User: What is the target, and where does the antibody sit on it?

Target: MVTKDEQKELPIPVEWRQTLHAVVKCLVKNDHYSIGKTPLVSKLPEATSIQINSYIEDYGEELISLPEDAWGSSVYVWQRGYWDVLVDLWTRNEGHSDLVLSVRVYEEQESYRFEVQMVCVF

Starting antibody Fv: VH: EVQLVQSGAEVKKPGSSVKVSCKASGYTFSGSTISWVRQAPGQGLEWMGVIVPLYDLTNYAQKFQGRVTITADESTSTAYMELSSLRSEDTAVYYCARRERDPRKYLDYWGQGTLVTVSS VL: NFMLTQPHSVSESPGKTVTISCTRSSGSSDIKNVQWYQQRPGSAPTTVIYEDSKRPSGVPDRFSGSIDSSSNSASLTISGLKTEDEADYYCQSVDKSKRSLVFGGGTKLTVL

A model of the two together, with the target as the first chain:
Amino acid sequence: MVTKDEQKELPIPVEWRQTLHAVVKCLVKNDHYSIGKTPLVSKLPEATSIQINSYIEDYGEELISLPEDAWGSSVYVWQRGYWDVLVDLWTRNEGHSDLVLSVRVYEEQESYRFEVQMVCVF
Amino acid sequence: EVQLVQSGAEVKKPGSSVKVSCKASGYTFSGSTISWVRQAPGQGLEWMGVIVPLYDLTNYAQKFQGRVTITADESTSTAYMELSSLRSEDTAVYYCARRERDPRKYLDYWGQGTLVTVSS
Amino acid sequence: NFMLTQPHSVSESPGKTVTISCTRSSGSSDIKNVQWYQQRPGSAPTTVIYEDSKRPSGVPDRFSGSIDSSSNSASLTISGLKTEDEADYYCQSVDKSKRSLVFGGGTKLTVL
């Protein structure tokens, strides 16, 4: 059961991990167009795609697909209407990087809708 | 040029809440993040949390999770930090600090600080 | 969070060189991406080093930073000490597992 607790950061539910891994794989391939073709994932707006591309380029490291260790640090938290999901990104030379992918997850008709928000360093 | 101007000093009773404002000017407010850092008298710097105003995205230090709320109002270019259930050990100077959007940047501009005194 | 340990105080004479250490507590990750902040009494902090060794515009080149991977530590070195360098200095890094900033405990530099 996915938890609705505004005061707790919790490990990402196992049922979301395949979707999030697929989204990150699109980022690794620099194929943002395919993000919206991922089941349950909204199309990535042009402005968001540009933000993410420029941010990762400015960061200066090569993204890699999420290893299993990424789930040990990545979290979600309830925000009264959606969940904020923070996925720690990994790069070839660093491993666990400073980059974080922010995704909002909405509950819709007994299922979920994933919206990619941004990539940032906190 | 870039400025972060904070609200004035406050005296609070234990158990109450405080809300400190941080008005930004001289740059595109949504293009940067705002962190809140506090410093108890004679003590070091302690990070409390951060907001990304463009997406209303927050992250809080574990110590403050559940007591701190950081918000932003893009229309007034102002960030806010609210700390609830105040105790005497929350007496500190509270700073807001900007980090430019560039991922390799640092906390480059700091507010002047706001002294919050919690006394019984 | 991991801890960043700094000496409580250091002192040195004008014109000399001082080094302030910042050691990351044990864990699986090496110390990286370290910032150094200077704070004079009554003032907000200002950055003197970012990304381990880079100086913001306007910071004199007598301020330098380095990383020692073998001891999992960062160092701030101030050469040609001036009385105006008397301040508190904080190192800062990121706890990636918590996406949070971690400050060292601070070092009071006295210029005698």

Reply: It is a DUF7668 domain-containing protein from Pseudoalteromonas, possibly just one domain. Its site combines a hydrophobic patch (L86, M118, C120, V121, F122), the acidic D88 and D98, and a helix bearing Y55, D58 and Y59. All structures and binding effects here are computed, not measured. Numbering runs sequentially along each chain.

User: What do heavy-chain T58S and N59S do in the first round?

Reply: They are predicted to be deleterious, so the start remains the incumbent, the best design so far. In CDR-H2, S59 rests against target F122 as the asparagine does, while position 58 goes from no steady contact to grazing it. The contacts do not explain the decline.

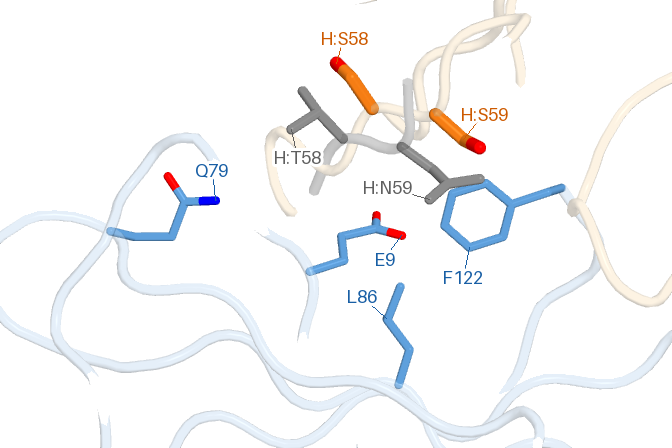
Heavy-chain N59S and T58S near target L86 and F122, with old side chains gray, new ones orange and target residues blue. These views use one predicted model apiece and draw its polar contacts as dashes; the description keeps to bonds found in a majority of the models.

User: What about heavy-chain D56E, R101L and R104A with light-chain R99F?

Reply: By the model, this variant is far less likely to bind, and it has no reliable pose. The incumbent's light-chain R99, in CDR-L3, forms a salt bridge with target D88 and a hydrogen bond to the S73 backbone. Phenylalanine can make neither, though any of the four replacements could contribute.

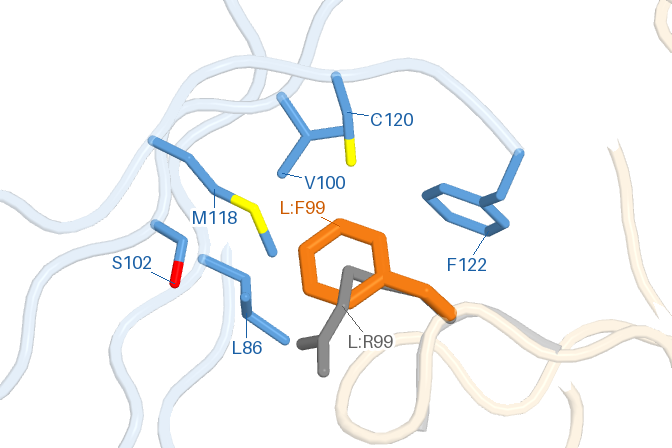
Light-chain R99F near target L86, V100 and F122, with the old binder overlaid on the new pose.

User: And heavy-chain L57F with light-chain R99G?

Reply: The pair is predicted to be strongly deleterious, leaving the antibody's placement uncertain. Heavy-chain L57 normally lies against target L86 and F122. A ring may crowd that spot, while glycine removes the charge paired with target D88.

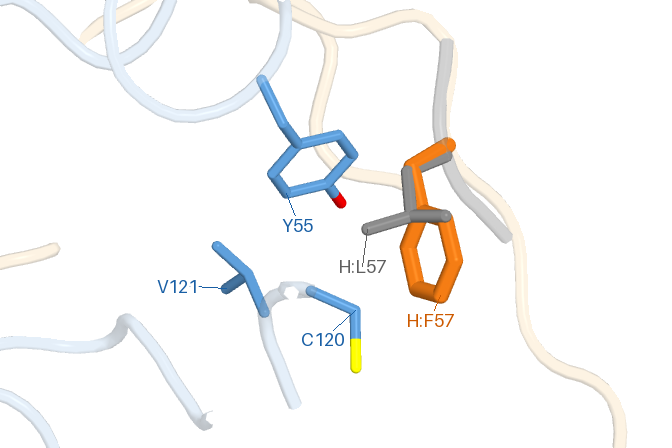
Heavy-chain L57F, overlaid on the new pose, near target Y55, C120 and V121.

User: How do heavy-chain L57Y and R99S fare with light-chain K96Y and L101G?

Reply: Binding becomes far less likely, by the model, and no dependable pose emerges. In the incumbent, heavy-chain R99 hydrogen-bonds to the target's V121 backbone, and light-chain K96 pairs with target D98. Removing two positive side chains plausibly suits this acidic site poorly.

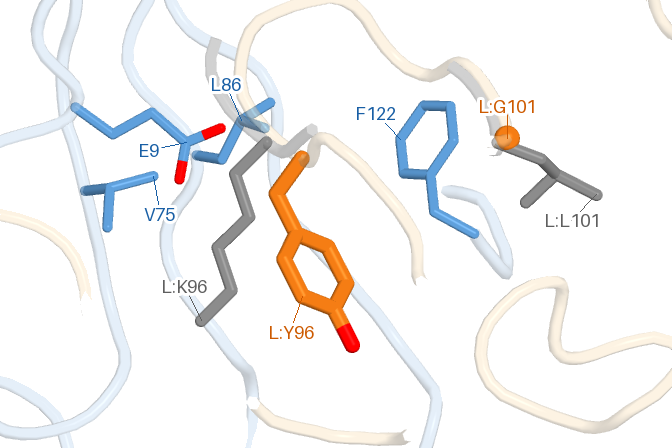
Light-chain K96Y and L101G, overlaid on the new pose, near target V75, L86 and F122.

User: What about heavy-chain L57I and R99Q?

Reply: They are predicted to be strongly deleterious, with no trustworthy pose. Isoleucine branches closer to the backbone and may fit differently against target L86 and F122, while the shorter, neutral glutamine may miss target V121.

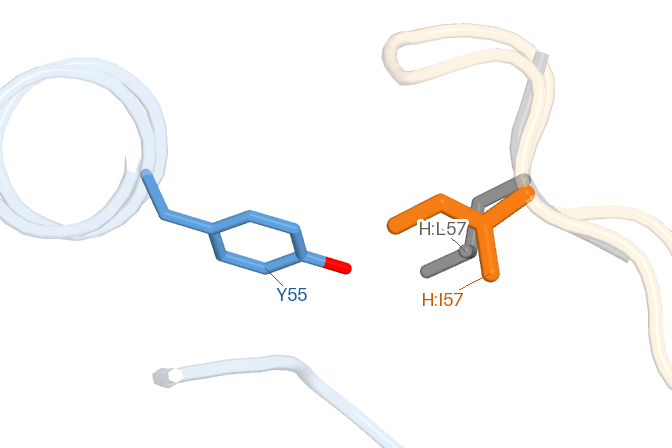
Heavy-chain L57I, overlaid on the new pose, near target Y55.

User: And heavy-chain V50A with K105P?

Reply: This variant is far more likely to bind, by the model, and becomes the incumbent. In CDR-H3, proline meets target D98 and V121, where lysine has no steady contact. Alanine largely withdraws from target F122, but heavy-chain T33 now reaches that ring and the V121 backbone, and heavy-chain V52 reaches target C120. The loops may seat better, though neither replacement is tested alone.

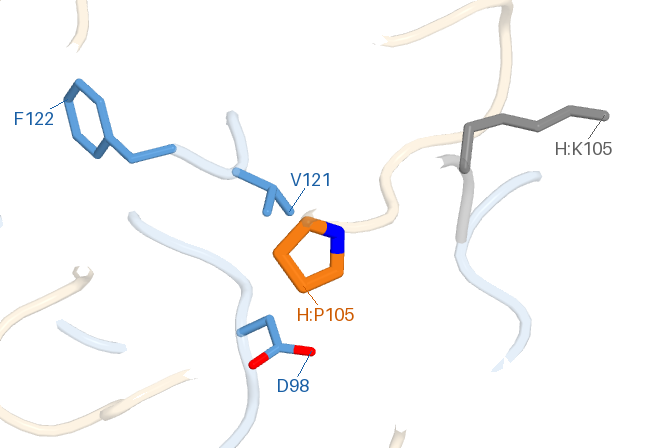
Heavy-chain K105P, overlaid on the new pose, near target D98, V121 and F122.

User: What comes of heavy-chain R101D and P105K with light-chain K32R and V94Y?

Reply: The set is predicted to be beneficial and is carried forward. In CDR-L1, R32 trades a glancing contact with target E94 for a salt bridge with D98. Light-chain Y94 covers target D98 and V121 and hydrogen-bonds to the F122 backbone, where valine only skims D98. These gains may outweigh losing the proline's contacts. Heavy-chain D101 merely brushes target Y55.

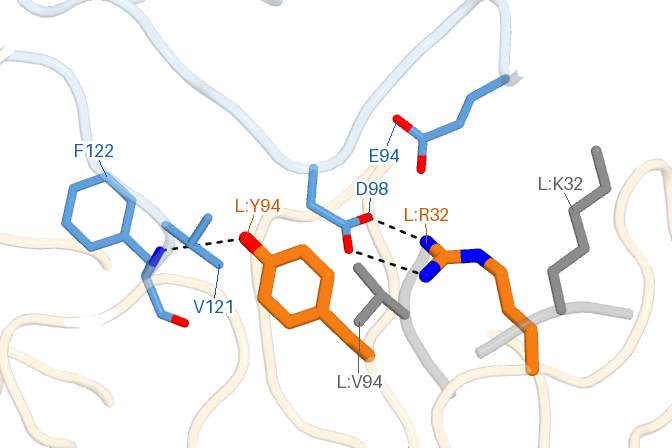
Light-chain V94Y and K32R near target E94, D98, V121 and F122.

User: How about a round with heavy-chain D101K and P103D?

Reply: The model makes binding far less likely. Heavy-chain P103 nestles against target Y55, D58 and Y59, whereas aspartate only grazes Y55 and may be repelled by D58. Heavy-chain K101 finds no steady partner, and heavy-chain R104 loses its salt bridge with target E94.

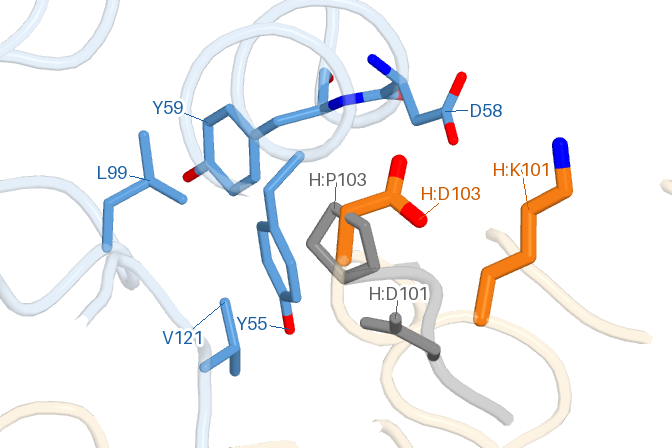
Heavy-chain P103D and D101K near target Y55, D58 and Y59.

User: And heavy-chain T58G with R99F?

Reply: The prediction is strongly deleterious, without a reliable pose. Heavy-chain R99 hydrogen-bonds to target Y55 and the V121 backbone, which a phenylalanine side chain cannot do. Heavy-chain T58 hardly meets the target, but glycine could loosen CDR-H2.

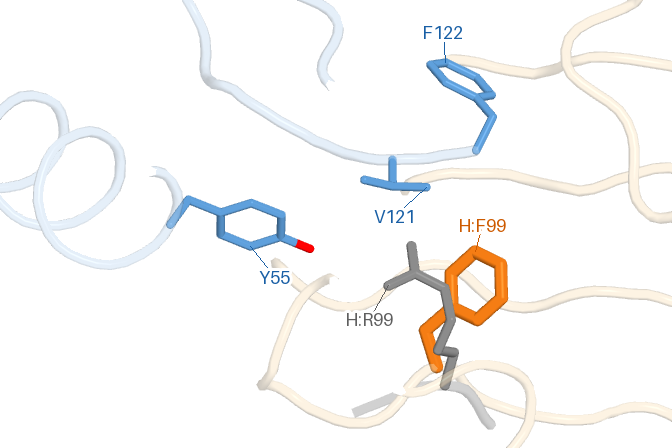
Heavy-chain R99F near target Y55, V121 and F122.

User: What do heavy-chain A50V and V52I do?

Reply: They make binding more likely, by the model, giving a new incumbent. Valine restores the contact with target F122 that alanine lacks, and isoleucine adds target C120 while keeping M118 and F122. Slightly larger aliphatic side chains seem to fill this hydrophobic patch better. Heavy-chain K105 also gains a salt bridge with target D98.

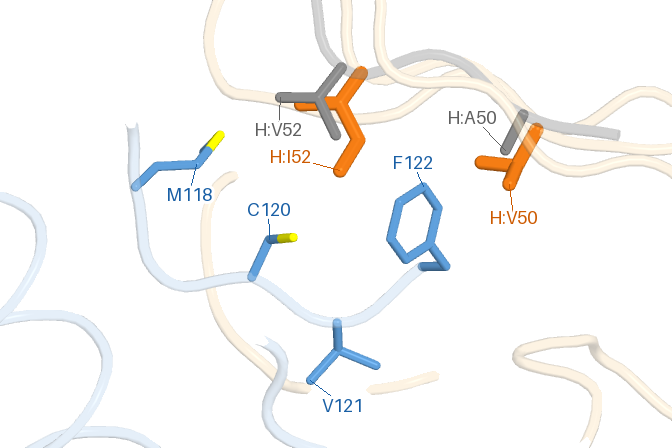
Heavy-chain V52I and A50V near target M118, C120 and F122.

User: What about heavy-chain P103L with light-chain R99Q?

Reply: Together they are predicted to be strongly deleterious, and the pose is uncertain. Leucine lacks the rigid ring that sits on the target helix, and glutamine cannot form the salt bridge with target D88.

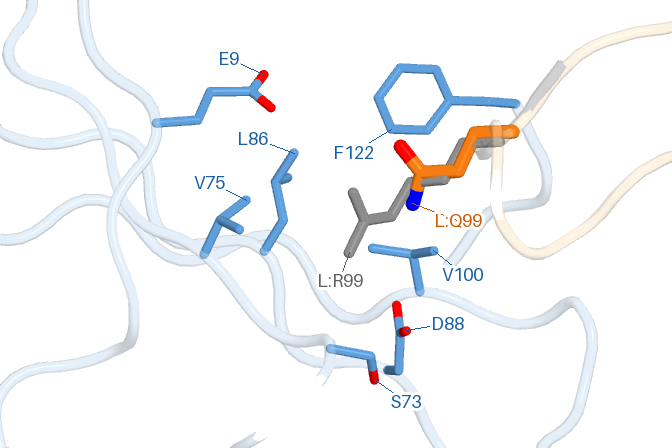
Light-chain R99Q near target S73, L86, D88 and F122.

User: And tyrosine at both, heavy-chain P103Y and light-chain R99Y?

Reply: That design is far less likely to bind, by the model. Light-chain Y99 makes broad hydrophobic contact and hydrogen-bonds to target D88, but lacks arginine's charge. Heavy-chain Y103 keeps only target D58 from the proline's partners. Added bulk apparently fails to compensate.

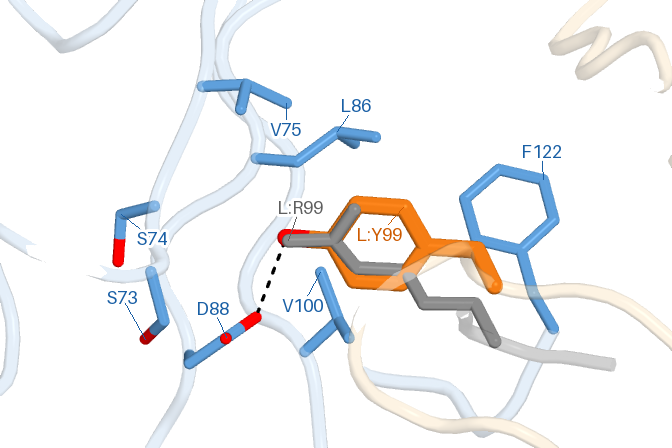
Light-chain R99Y near target V75, L86, D88, V100 and F122.

User: How do heavy-chain D101G and P103G fare?

Reply: They are predicted to be strongly deleterious. Position 101 loses its faint contact with target Y55, and G103 only skims the helix. Two glycines probably also make CDR-H3 more flexible and costlier to hold in place.

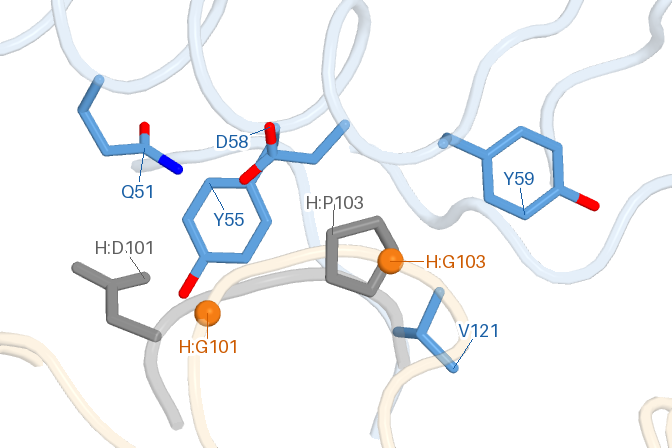
Heavy-chain P103G and D101G near target Y55, D58 and Y59.

User: What about heavy-chain P103Q with light-chain R99P?

Reply: By the model, binding is much less likely. Glutamine keeps target Y55 and D58 but loses Y59. The light-chain proline gives up the bonds to target S73 and D88 and scarcely reaches F122. The pose shifts, perhaps because proline reshapes CDR-L3.

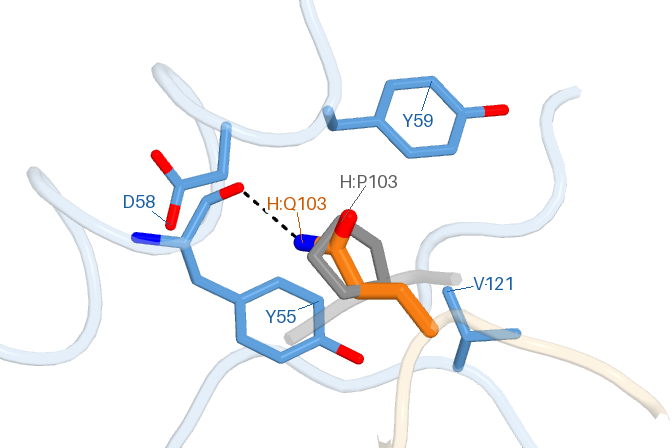
Heavy-chain P103Q near target Y55, D58 and Y59.

User: And heavy-chain I52W, D101V, D102R and P103I?

Reply: This round is predicted to be strongly deleterious. Tryptophan loses target M118, and I103 leaves the helix, just brushing target V121. V101 reaches target C120, and R102 leans on target Y55 in place of a backbone hydrogen bond. Crowding or an altered CDR-H3 shape could be responsible.

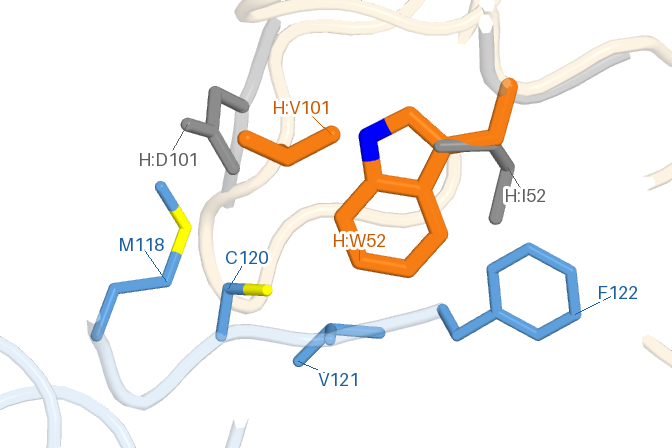
Heavy-chain I52W and D101V, overlaid on the new pose, near target M118, C120 and F122.

User: What of heavy-chain N59Y and D101F with light-chain R32H and R99I?

Reply: The variant is far less likely to bind, by the model. The pose shifts, and the new aromatic rings add contacts with target L86, M118 and C120, but heavy-chain I52 loses the latter two. The light-chain replacements also remove salt bridges with target D98 and D88, although histidine hydrogen-bonds to D98. Extra hydrophobic contact seems a poor exchange here.

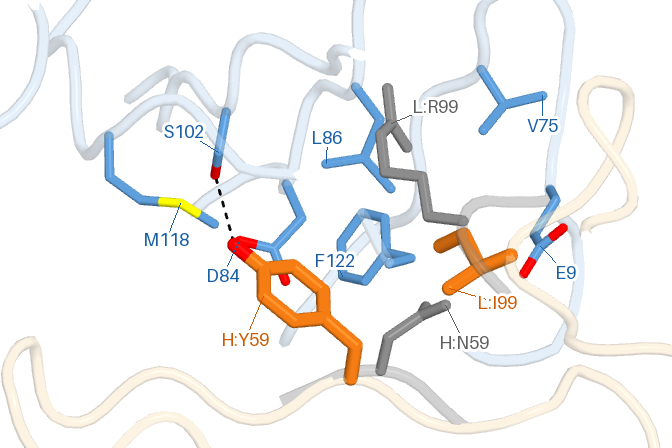
Light-chain R99I and heavy-chain N59Y, overlaid on the new pose, near target E9, L86, M118 and F122.

User: Which design ranks highest overall?

Reply: The incumbent from round ten, which by the model is far more likely to bind than the start and has a confidently predicted interface. It carries heavy-chain V52I and R101D with light-chain K32R and V94Y. Heavy-chain positions 50 and 105 are back at their starting residues.

Final design: VH: EVQLVQSGAEVKKPGSSVKVSCKASGYTFSGSTISWVRQAPGQGLEWMGVIIPLYDLTNYAQKFQGRVTITADESTSTAYMELSSLRSEDTAVYYCARREDDPRKYLDYWGQGTLVTVSS VL: NFMLTQPHSVSESPGKTVTISCTRSSGSSDIRNVQWYQQRPGSAPTTVIYEDSKRPSGVPDRFSGSIDSSSNSASLTISGLKTEDEADYYCQSYDKSKRSLVFGGGTKLTVL

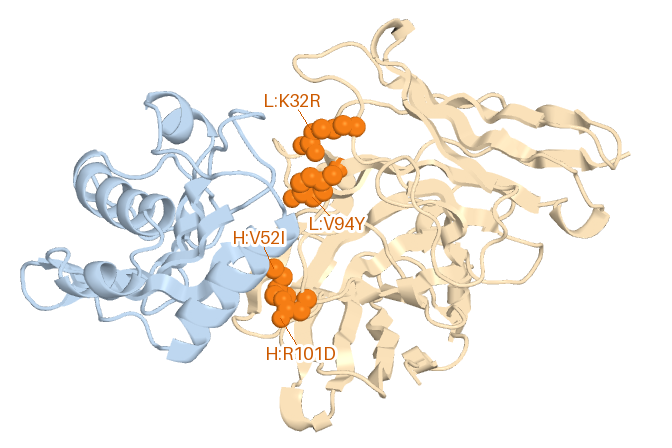
The whole final complex, with the target pale blue, the binder pale orange and side chains that differ from the start as orange spheres.

User: What does this target want from a binder?

Reply: The predictions favor medium-sized aliphatic side chains at heavy-chain 50, 52 and 57, over target M118, C120 and F122. They favor positive partners for the acids: light-chain R99 for target D88, and light-chain R32 and heavy-chain K105 for target D98, although proline at 105 also appears in a favored design. Heavy-chain R99 and light-chain Y94 supply hydrogen bonds to the target backbone at V121 and F122, while heavy-chain P103 fits against the helix.

They disfavor replacing that proline or either chain's R99, since every variant doing so is predicted to be far less likely to bind, even when it adds aromatic contacts. Because the replacements all come in groups, each position's role remains an inference.